The binder covered a cleft on bacterial peptide deformylase, the enzyme that removes the formyl group from newly made proteins, along with the acidic loop and alanine-rich helix on its flanks. All structures and effects on binding described here came from a prediction model, and none from a laboratory test.

Target sequence: MGKPFLLTIVTDGHPSLRKVAKKVVETEIRQPAFQQLIDDMFHTMYEAPGIGLAAPQVDVSKRLIVVDLQDEESEPYVFINPKITDGEGEVVSLEGCLSVPGMVGDVQRFAKVTMSGLDRHGRRRRVNATGLLARCFQHELDHLNGVLYTDKATNVRPAESEAEQAAADEGGVAYDRRVDAQSAVR

The starting design was a 66-residue minibinder: IIFIFFLFYQLYSKMNPEEKKAFKKLYSLYKQGKYKEALAVLEGFTNEKAKPDKERLENFFKRKLK

The two are predicted to dock like this:
Amino acid sequence: MGKPFLLTIVTDGHPSLRKVAKKVVETEIRQPAFQQLIDDMFHTMYEAPGIGLAAPQVDVSKRLIVVDLQDEESEPYVFINPKITDGEGEVVSLEGCLSVPGMVGDVQRFAKVTMSGLDRHGRRRRVNATGLLARCFQHELDHLNGVLYTDKATNVRPAESEAEQAAADEGGVAYDRRVDAQSAVR
Amino acid sequence: IIFIFFLFYQLYSKMNPEEKKAFKKLYSLYKQGKYKEALAVLEGFTNEKAKPDKERLENFFKRKLK
Repeated sequence: MGKPFLLTIVTDGHPSLRKVAKKVVETEIRQPAFQQLIDDMFHTMYEAPGIGLAAPQVDVSKRLIVVDLQDEESEPYVFINPKITDGEGEVVSLEGCLSVPGMVGDVQRFAKVTMSGLDRHGRRRRVNATGLLARCFQHELDHLNGVLYTDKATNVRPAESEAEQAAADEGGVAYDRRVDAQSAVR
Repeated sequence: IIFIFFLFYQLYSKMNPEEKKAFKKLYSLYKQGKYKEALAVLEGFTNEKAKPDKERLENFFKRKLK
């Protein structure tokens, strides 16, 4: 297994983003090429930067996602053939996507989810997620079903306008009540 | 999910009023590509609620300096 490669992230308009990704056969998981893809996806996510990436975003139509929130309390996740089995609560929060560059939007997600699937070793894994992790899991799973966050979002607007407004004002961009108390990240 | 503006937004949303004043300098340094100076400003933030967001942005700047 060599050094990870930086993969090309495809953007909206690319057909891979609109396909339902194919299930991964368990024997494929052990192949060196599949393990290399996982490493390449993590590397690509970190360099972008991102906290989640789905295989269709790198033009691979497989049900594989990687997630790492990258704070001290977080661990990296790999999910192969993921499902969300339980969802509860509702939170509206800001999202952006590496495949929809320059834009953000407000998206309603479940506040809590349970994600299940296979880890990178082909072992069954089940994770109860809240906050930003729950949001990220739902976002990445949508990619596997050909769904972009913009399909669900309201108030889709240029991301730079949000940052420029914040930089221009001490009171800044008004704290969005829909993301109040940081419910997406709590 | 994420690109650089999301990281700035997450940090800003948790800042107190004094930290929000410093955000202007932080963002300006980022736009100028002055990542070492941006890190120095960011290190001055002590808000525990924003610690995970600060760490993510620090990691991005550090990767750019390599």

Each mutant was built on the best design so far and compared with it.

## Mutant 1: I1S

Engineered into the starting design, I1S was predicted to preserve binding. Binder I1 had filled a pocket formed by target I51, E95, C136 and H139, with backbone hydrogen bonds to G52 and E140. The small, polar serine only grazed target P49 and Q182. The binder also moved, and its F5 reached target E162, which may have offset the loss. The starting design was kept.

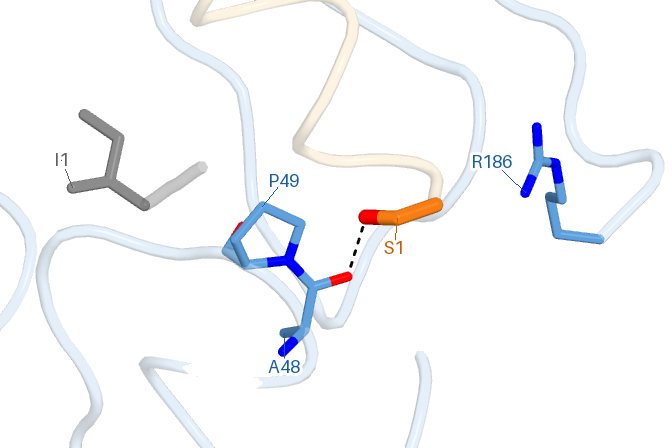
I1S near target A48, P49 and R186, with the old binder laid onto the new pose (old side chain gray, new one orange, target residues blue). Dashes in these pictures mark polar contacts in a single prediction; some don't hold up in repeat predictions, and the text doesn't count them.

## Mutant 2: K31N

K31N, when placed in the starting design, left predicted binding about where it was. The shorter, neutral asparagine gave up a salt bridge from the binder's second helix to target E160, while binder Y27 gained contact with target E164. The bridge appeared dispensable here, but the change was not adopted.

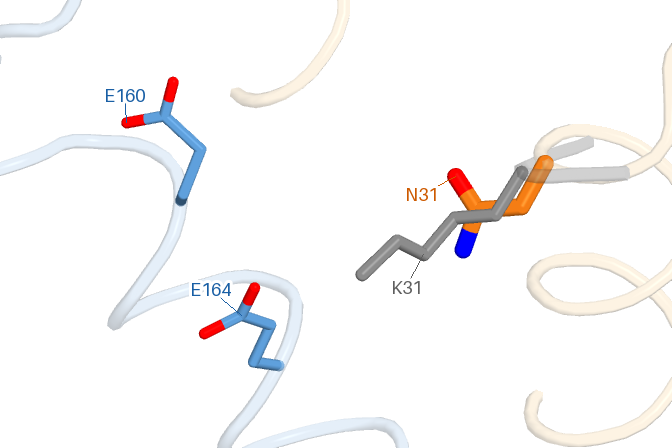
K31N with target E160 and E164.

## Mutant 3: F3G, S13L, P52L

This mutant's affinity was estimated to be close to that of the starting design. Removing the binder's F3 ring cost its packing against target C97, L98 and M103. Binder L13 only brushed target R178, but L52 kept the proline's contact with target D71 and added E73. Gains and losses may have cancelled, and nothing was carried forward.

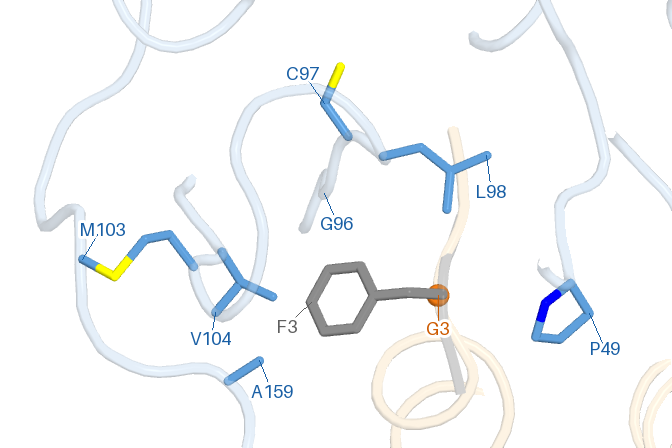
F3G with target P49, C97, L98 and M103.

## Mutant 4: F3V, Q10N, P52Y

For F3V, Q10N and P52Y together, binding was expected to be weaker than the starting design's. Binder F3 and P52 had both touched the target, whereas Q10 had no stable partner. The mutant could not be placed reliably, so its contacts offered no explanation and no single change could be blamed. All three were dropped.

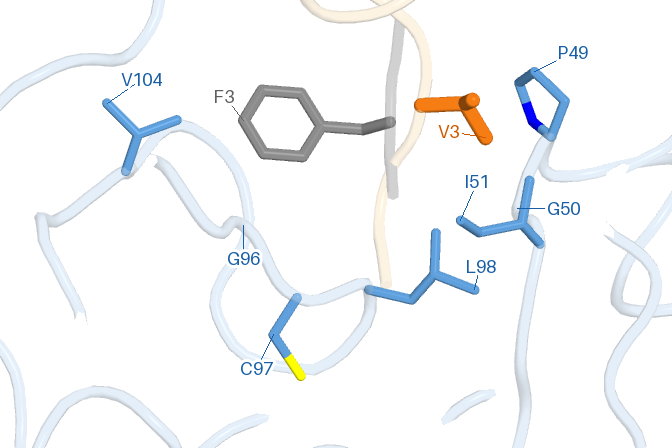
F3V with target I51, G96, C97 and L98.

## Mutant 5: K14N, R63I

With K14N and R63I, the binder was predicted to bind less avidly. Binder K14 had made no lasting contact, while R63, in the fourth helix, had lain against target Y46. Losing two positive charges may have hurt beside an acidic surface, but the modelled placement was too uncertain to tell. The pair was discarded.

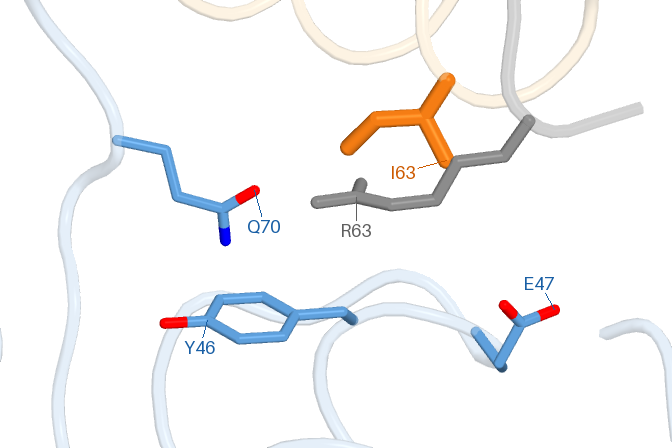
R63I with target Y46, E47 and Q70.

## Mutant 6: K51E

Grafting K51E onto the starting design loosened its predicted grip. Binder K51 had formed a salt bridge with target E72, so the change put a negative charge near an acidic loop. Repulsion was a plausible cause, although no reliable pose emerged to confirm it. The lysine stayed.

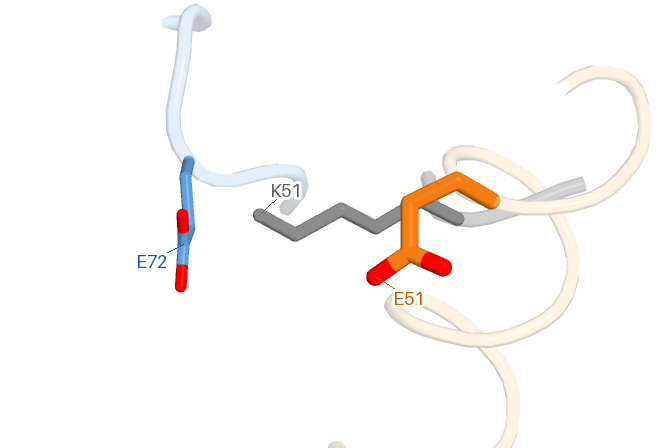
K51E with target E72.

## Mutant 7: I1M, P52L, F60M

Engineered in together, these changes were predicted to preserve binding. Binder M1 occupied much the same pocket as the isoleucine and added a backbone hydrogen bond to target C97. Binder L52 again reached target E73, and the flexible M60 extended the phenylalanine's contact with target P49 to G50 and Q70. However, binder K51 lost its salt bridge and F23 left target A167. The starting design remained the best design so far.

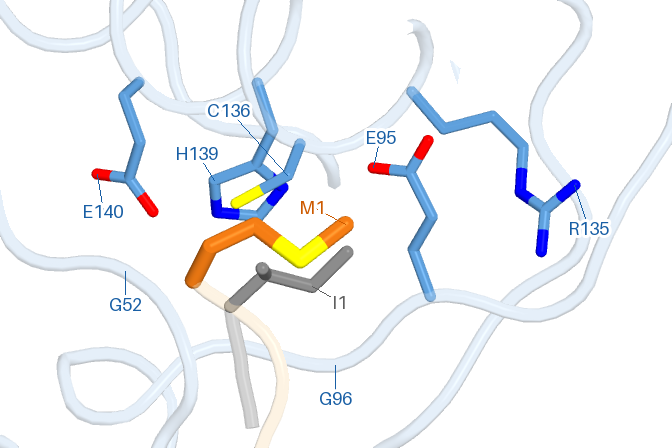
I1M with target G52, E95, C136, H139 and E140.

## Mutant 8: S13Q, P52L

S13Q and P52L, when placed in the starting design, left computed binding essentially level. Binder position 13 had no stable partner before or after, and L52 once more touched target D71 and E73. That extra contact had now appeared in three mutants without a net benefit. Neither change was retained.

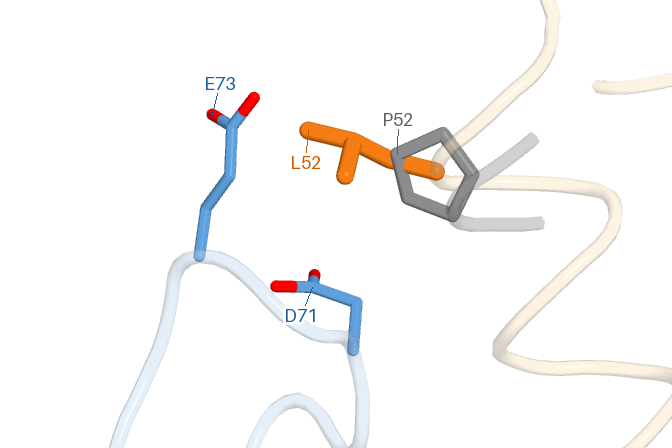
P52L with target D71 and E73.

## Mutant 9: I1S, I2Y, F6A

This mutant's affinity was estimated to be higher than that of the starting design. The binder shifted, and its tip sat loosely: S1 left the pocket and grazed target L98, while Y2 traded the isoleucine's contact with target I51 for light touches on G96, C97 and L98. Binder A6 kept target L94 but lost L132.

The new contacts came from the first helix, where binder F5 met target E162, L7 met I51, and Q10 hydrogen-bonded to R135. Removing the bulky F6 ring may have let this helix settle differently, though no mutant tested that change alone. This became the best design so far.

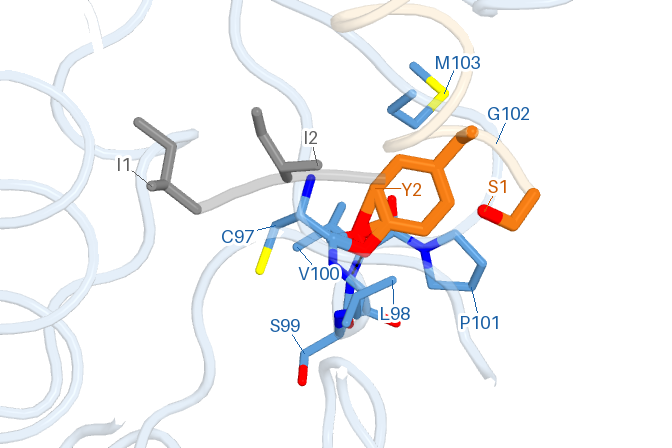
I1S and I2Y near target C97, L98, G102 and M103, with the old binder laid onto the new pose.

## Mutant 10: I4L

For the I4L mutant, binding was expected to be weaker than that of the best design so far. Both side chains, at the start of the binder's first helix, rested on target P49, so the contacts did not explain the loss. Isoleucine's branching near the backbone may have fitted better, and it was kept.

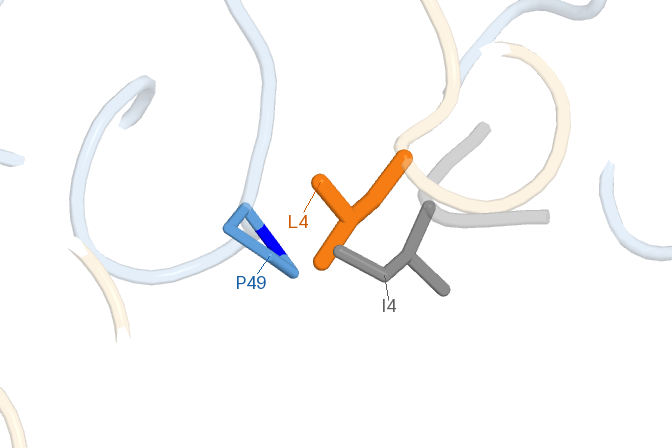
I4L with target P49.

## Mutant 11: Y2L

With Y2L, the binder was predicted to bind less avidly. Yet the leucine entered the pocket of target I51, E95, C136 and H139, where the tyrosine had only skimmed the nearby loop, and binder F5, R56 and R63 gained contacts too. These gains did not account for the outcome, a reminder that more contact need not mean a better design. Tyrosine stayed.

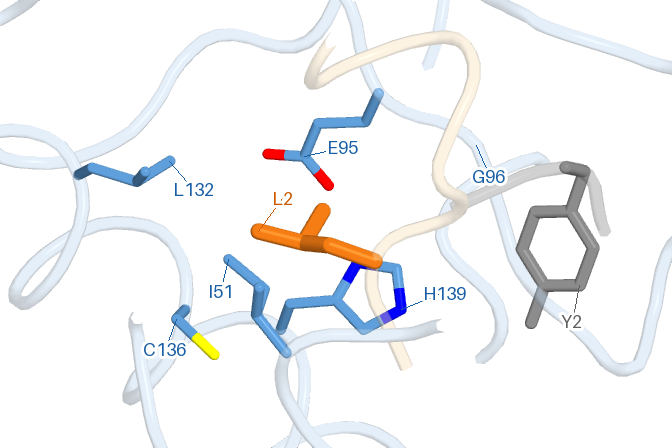
Y2L with target I51, E95, C136 and H139, with the old binder laid onto the new pose.

## Mutant 12: S13Q, K49E

Grafting S13Q and K49E onto the best design so far improved its predicted grip. Neither binder position held a stable contact before or after, so any effect was presumably indirect. Glutamine favors helices more than serine does, but S13Q had brought no gain alongside P52L in mutant 8, and K49E was never tried alone. Both changes were carried forward.

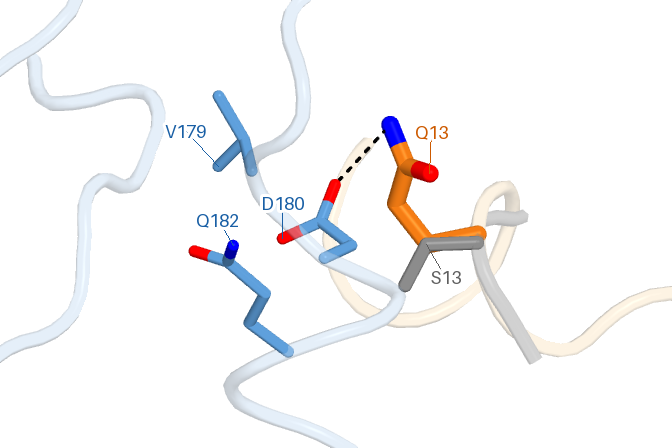
S13Q with target V179, D180 and Q182.

## Mutant 13: F5I, Q13M, P17I

Engineered into the best design so far, these changes were predicted to loosen binding greatly. Binder F5 had spanned target A159, E162 and A163, whereas the smaller isoleucine touched only V104, and binder F3 lost target G102. Binder M13 found no partner and I17 barely reached target E170. Losing the broad ring against the target's helix seemed the likeliest cause, though it was not isolated. The mutant was set aside.

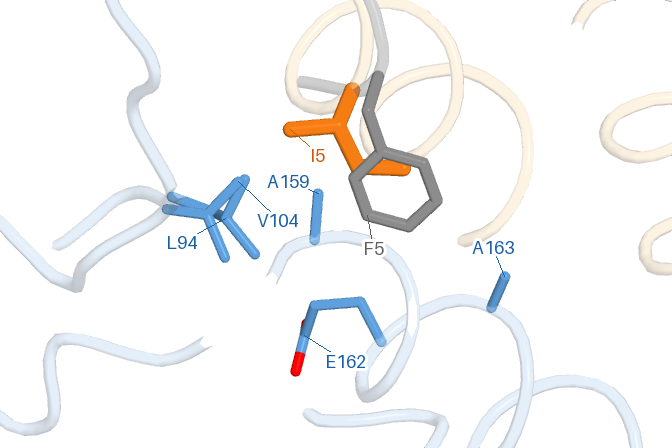
F5I with target V104, A159, E162 and A163.

## Mutant 14: Y9W, K31H, R56P

These three changes, when placed in the best design so far, shifted predicted binding sharply for the worse. Binder W9 kept the tyrosine's contacts with target L94 and E162. Binder H31 lost the bridge to target E160, a loss tolerated in mutant 2. Suspicion fell mostly on R56P, which removed a salt bridge to target D71 and a hydrogen bond to the L69 backbone, and put a helix-breaking residue in the binder's fourth helix. New backbone hydrogen bonds from binder Y2 did not compensate, and no change was kept.

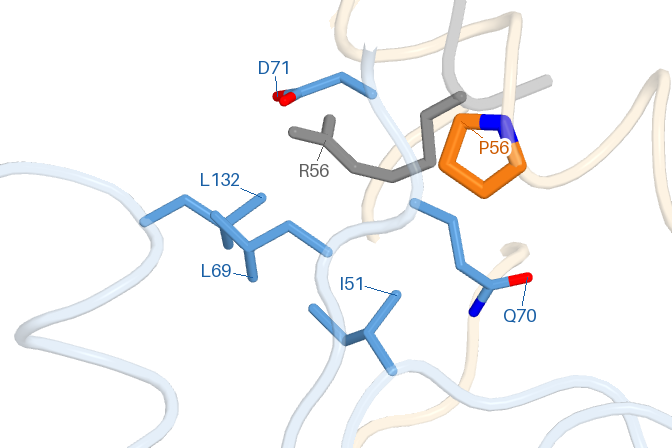
R56P with target I51, L69, Q70 and D71.

## Mutant 15: K20R

The K20R mutant's affinity was estimated to be close to that of the best design so far. The lysine, in the binder's second helix, had no stable partner, and the arginine only skimmed target E170. Keeping the same charge at the edge of the interface apparently mattered little, and lysine remained.

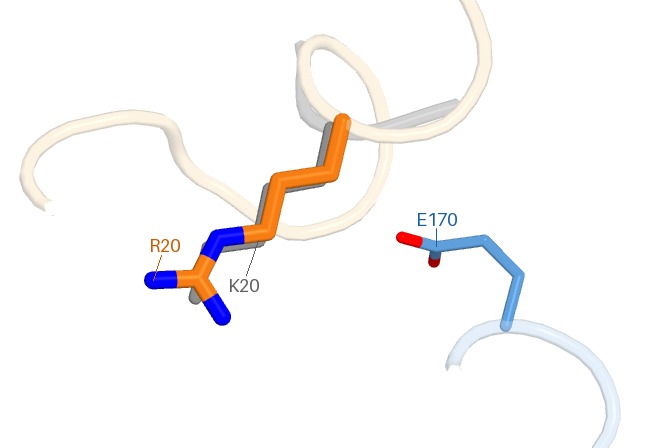
K20R with target E170.

## Mutant 16: Q10W, E55N

For Q10W with E55N, binding was expected to be far weaker than that of the best design so far. Binder W10 lost the hydrogen bond to target R135 and made no stable contact in return. Binder E55, despite its like charge, had nestled against target D71 and E72 and hydrogen-bonded to the E72 backbone, whereas asparagine barely reached E72. The binder shifted, and its F5 lost target A159 and E162. Either change could have been responsible, and both were dropped.

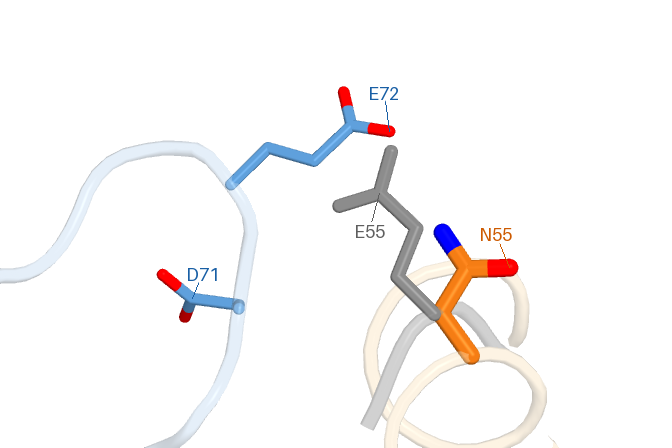
E55N with target D71 and E72.

## Mutant 17: F60M

With F60M, the binder was predicted to bind more avidly. The phenylalanine had lain on target P49 and Q70, and the methionine lay on G50 and Q70. Binder F5 gained target L94, and E55 was no longer close to the like charge of target E72. A flexible side chain may have followed this loop surface better than a rigid ring, although F60M had given no net gain in mutant 7, with other changes and an earlier background. This time it was kept.

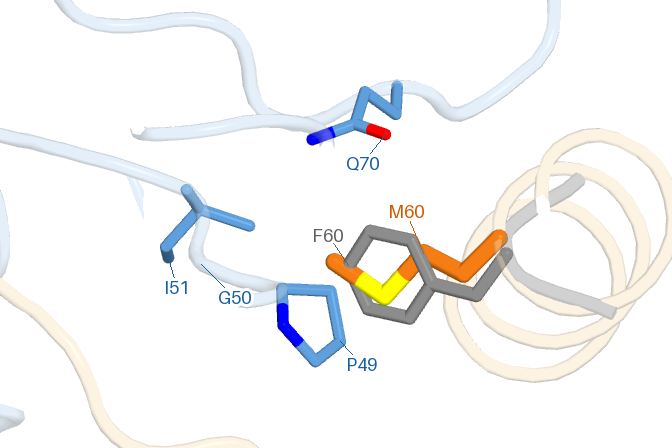
F60M with target P49, G50, I51 and Q70.

## What the predictions favored

Mutant 17 was the best design overall. It carried I1S, I2Y, F6A, S13Q, K49E and F60M, had a confidently modelled interface, and was predicted to bind far better than the starting design.

Final sequence: SYFIFALFYQLYQKMNPEEKKAFKKLYSLYKQGKYKEALAVLEGFTNEEAKPDKERLENMFKRKLK

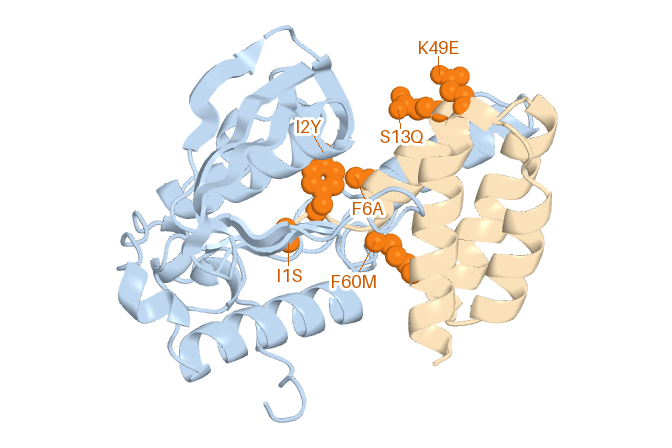
The whole final complex, with the target pale blue, the binder pale orange and the side chains that differ from the start as orange spheres.

In the cleft, the predictions favored a small polar residue at binder position 1 paired with tyrosine at position 2. In the final model, S1 hydrogen-bonded to target Q57, H139, E140 and H143, while Y2 filled the pocket once held by I1. Along the first helix, the favored set was isoleucine at 4 against target P49, an aromatic ring at 5 against target A159, E162 and A163, alanine at 6, and glutamine at 10 bonding to target R135. Along the fourth helix, it was glutamate at 55 reaching the target's E72 backbone, arginine at 56 pairing with target D71, and methionine at 60 over target G50 and Q70.

The predictions argued against leucine at binder positions 2 and 4 and, on the starting design, a negative charge at 51. Shrinking F5, putting proline at 56, and combining Q10W with E55N accompanied the largest predicted losses, though always in mutants with several changes. Binder positions 20 and 31, at the rim, appeared more forgiving.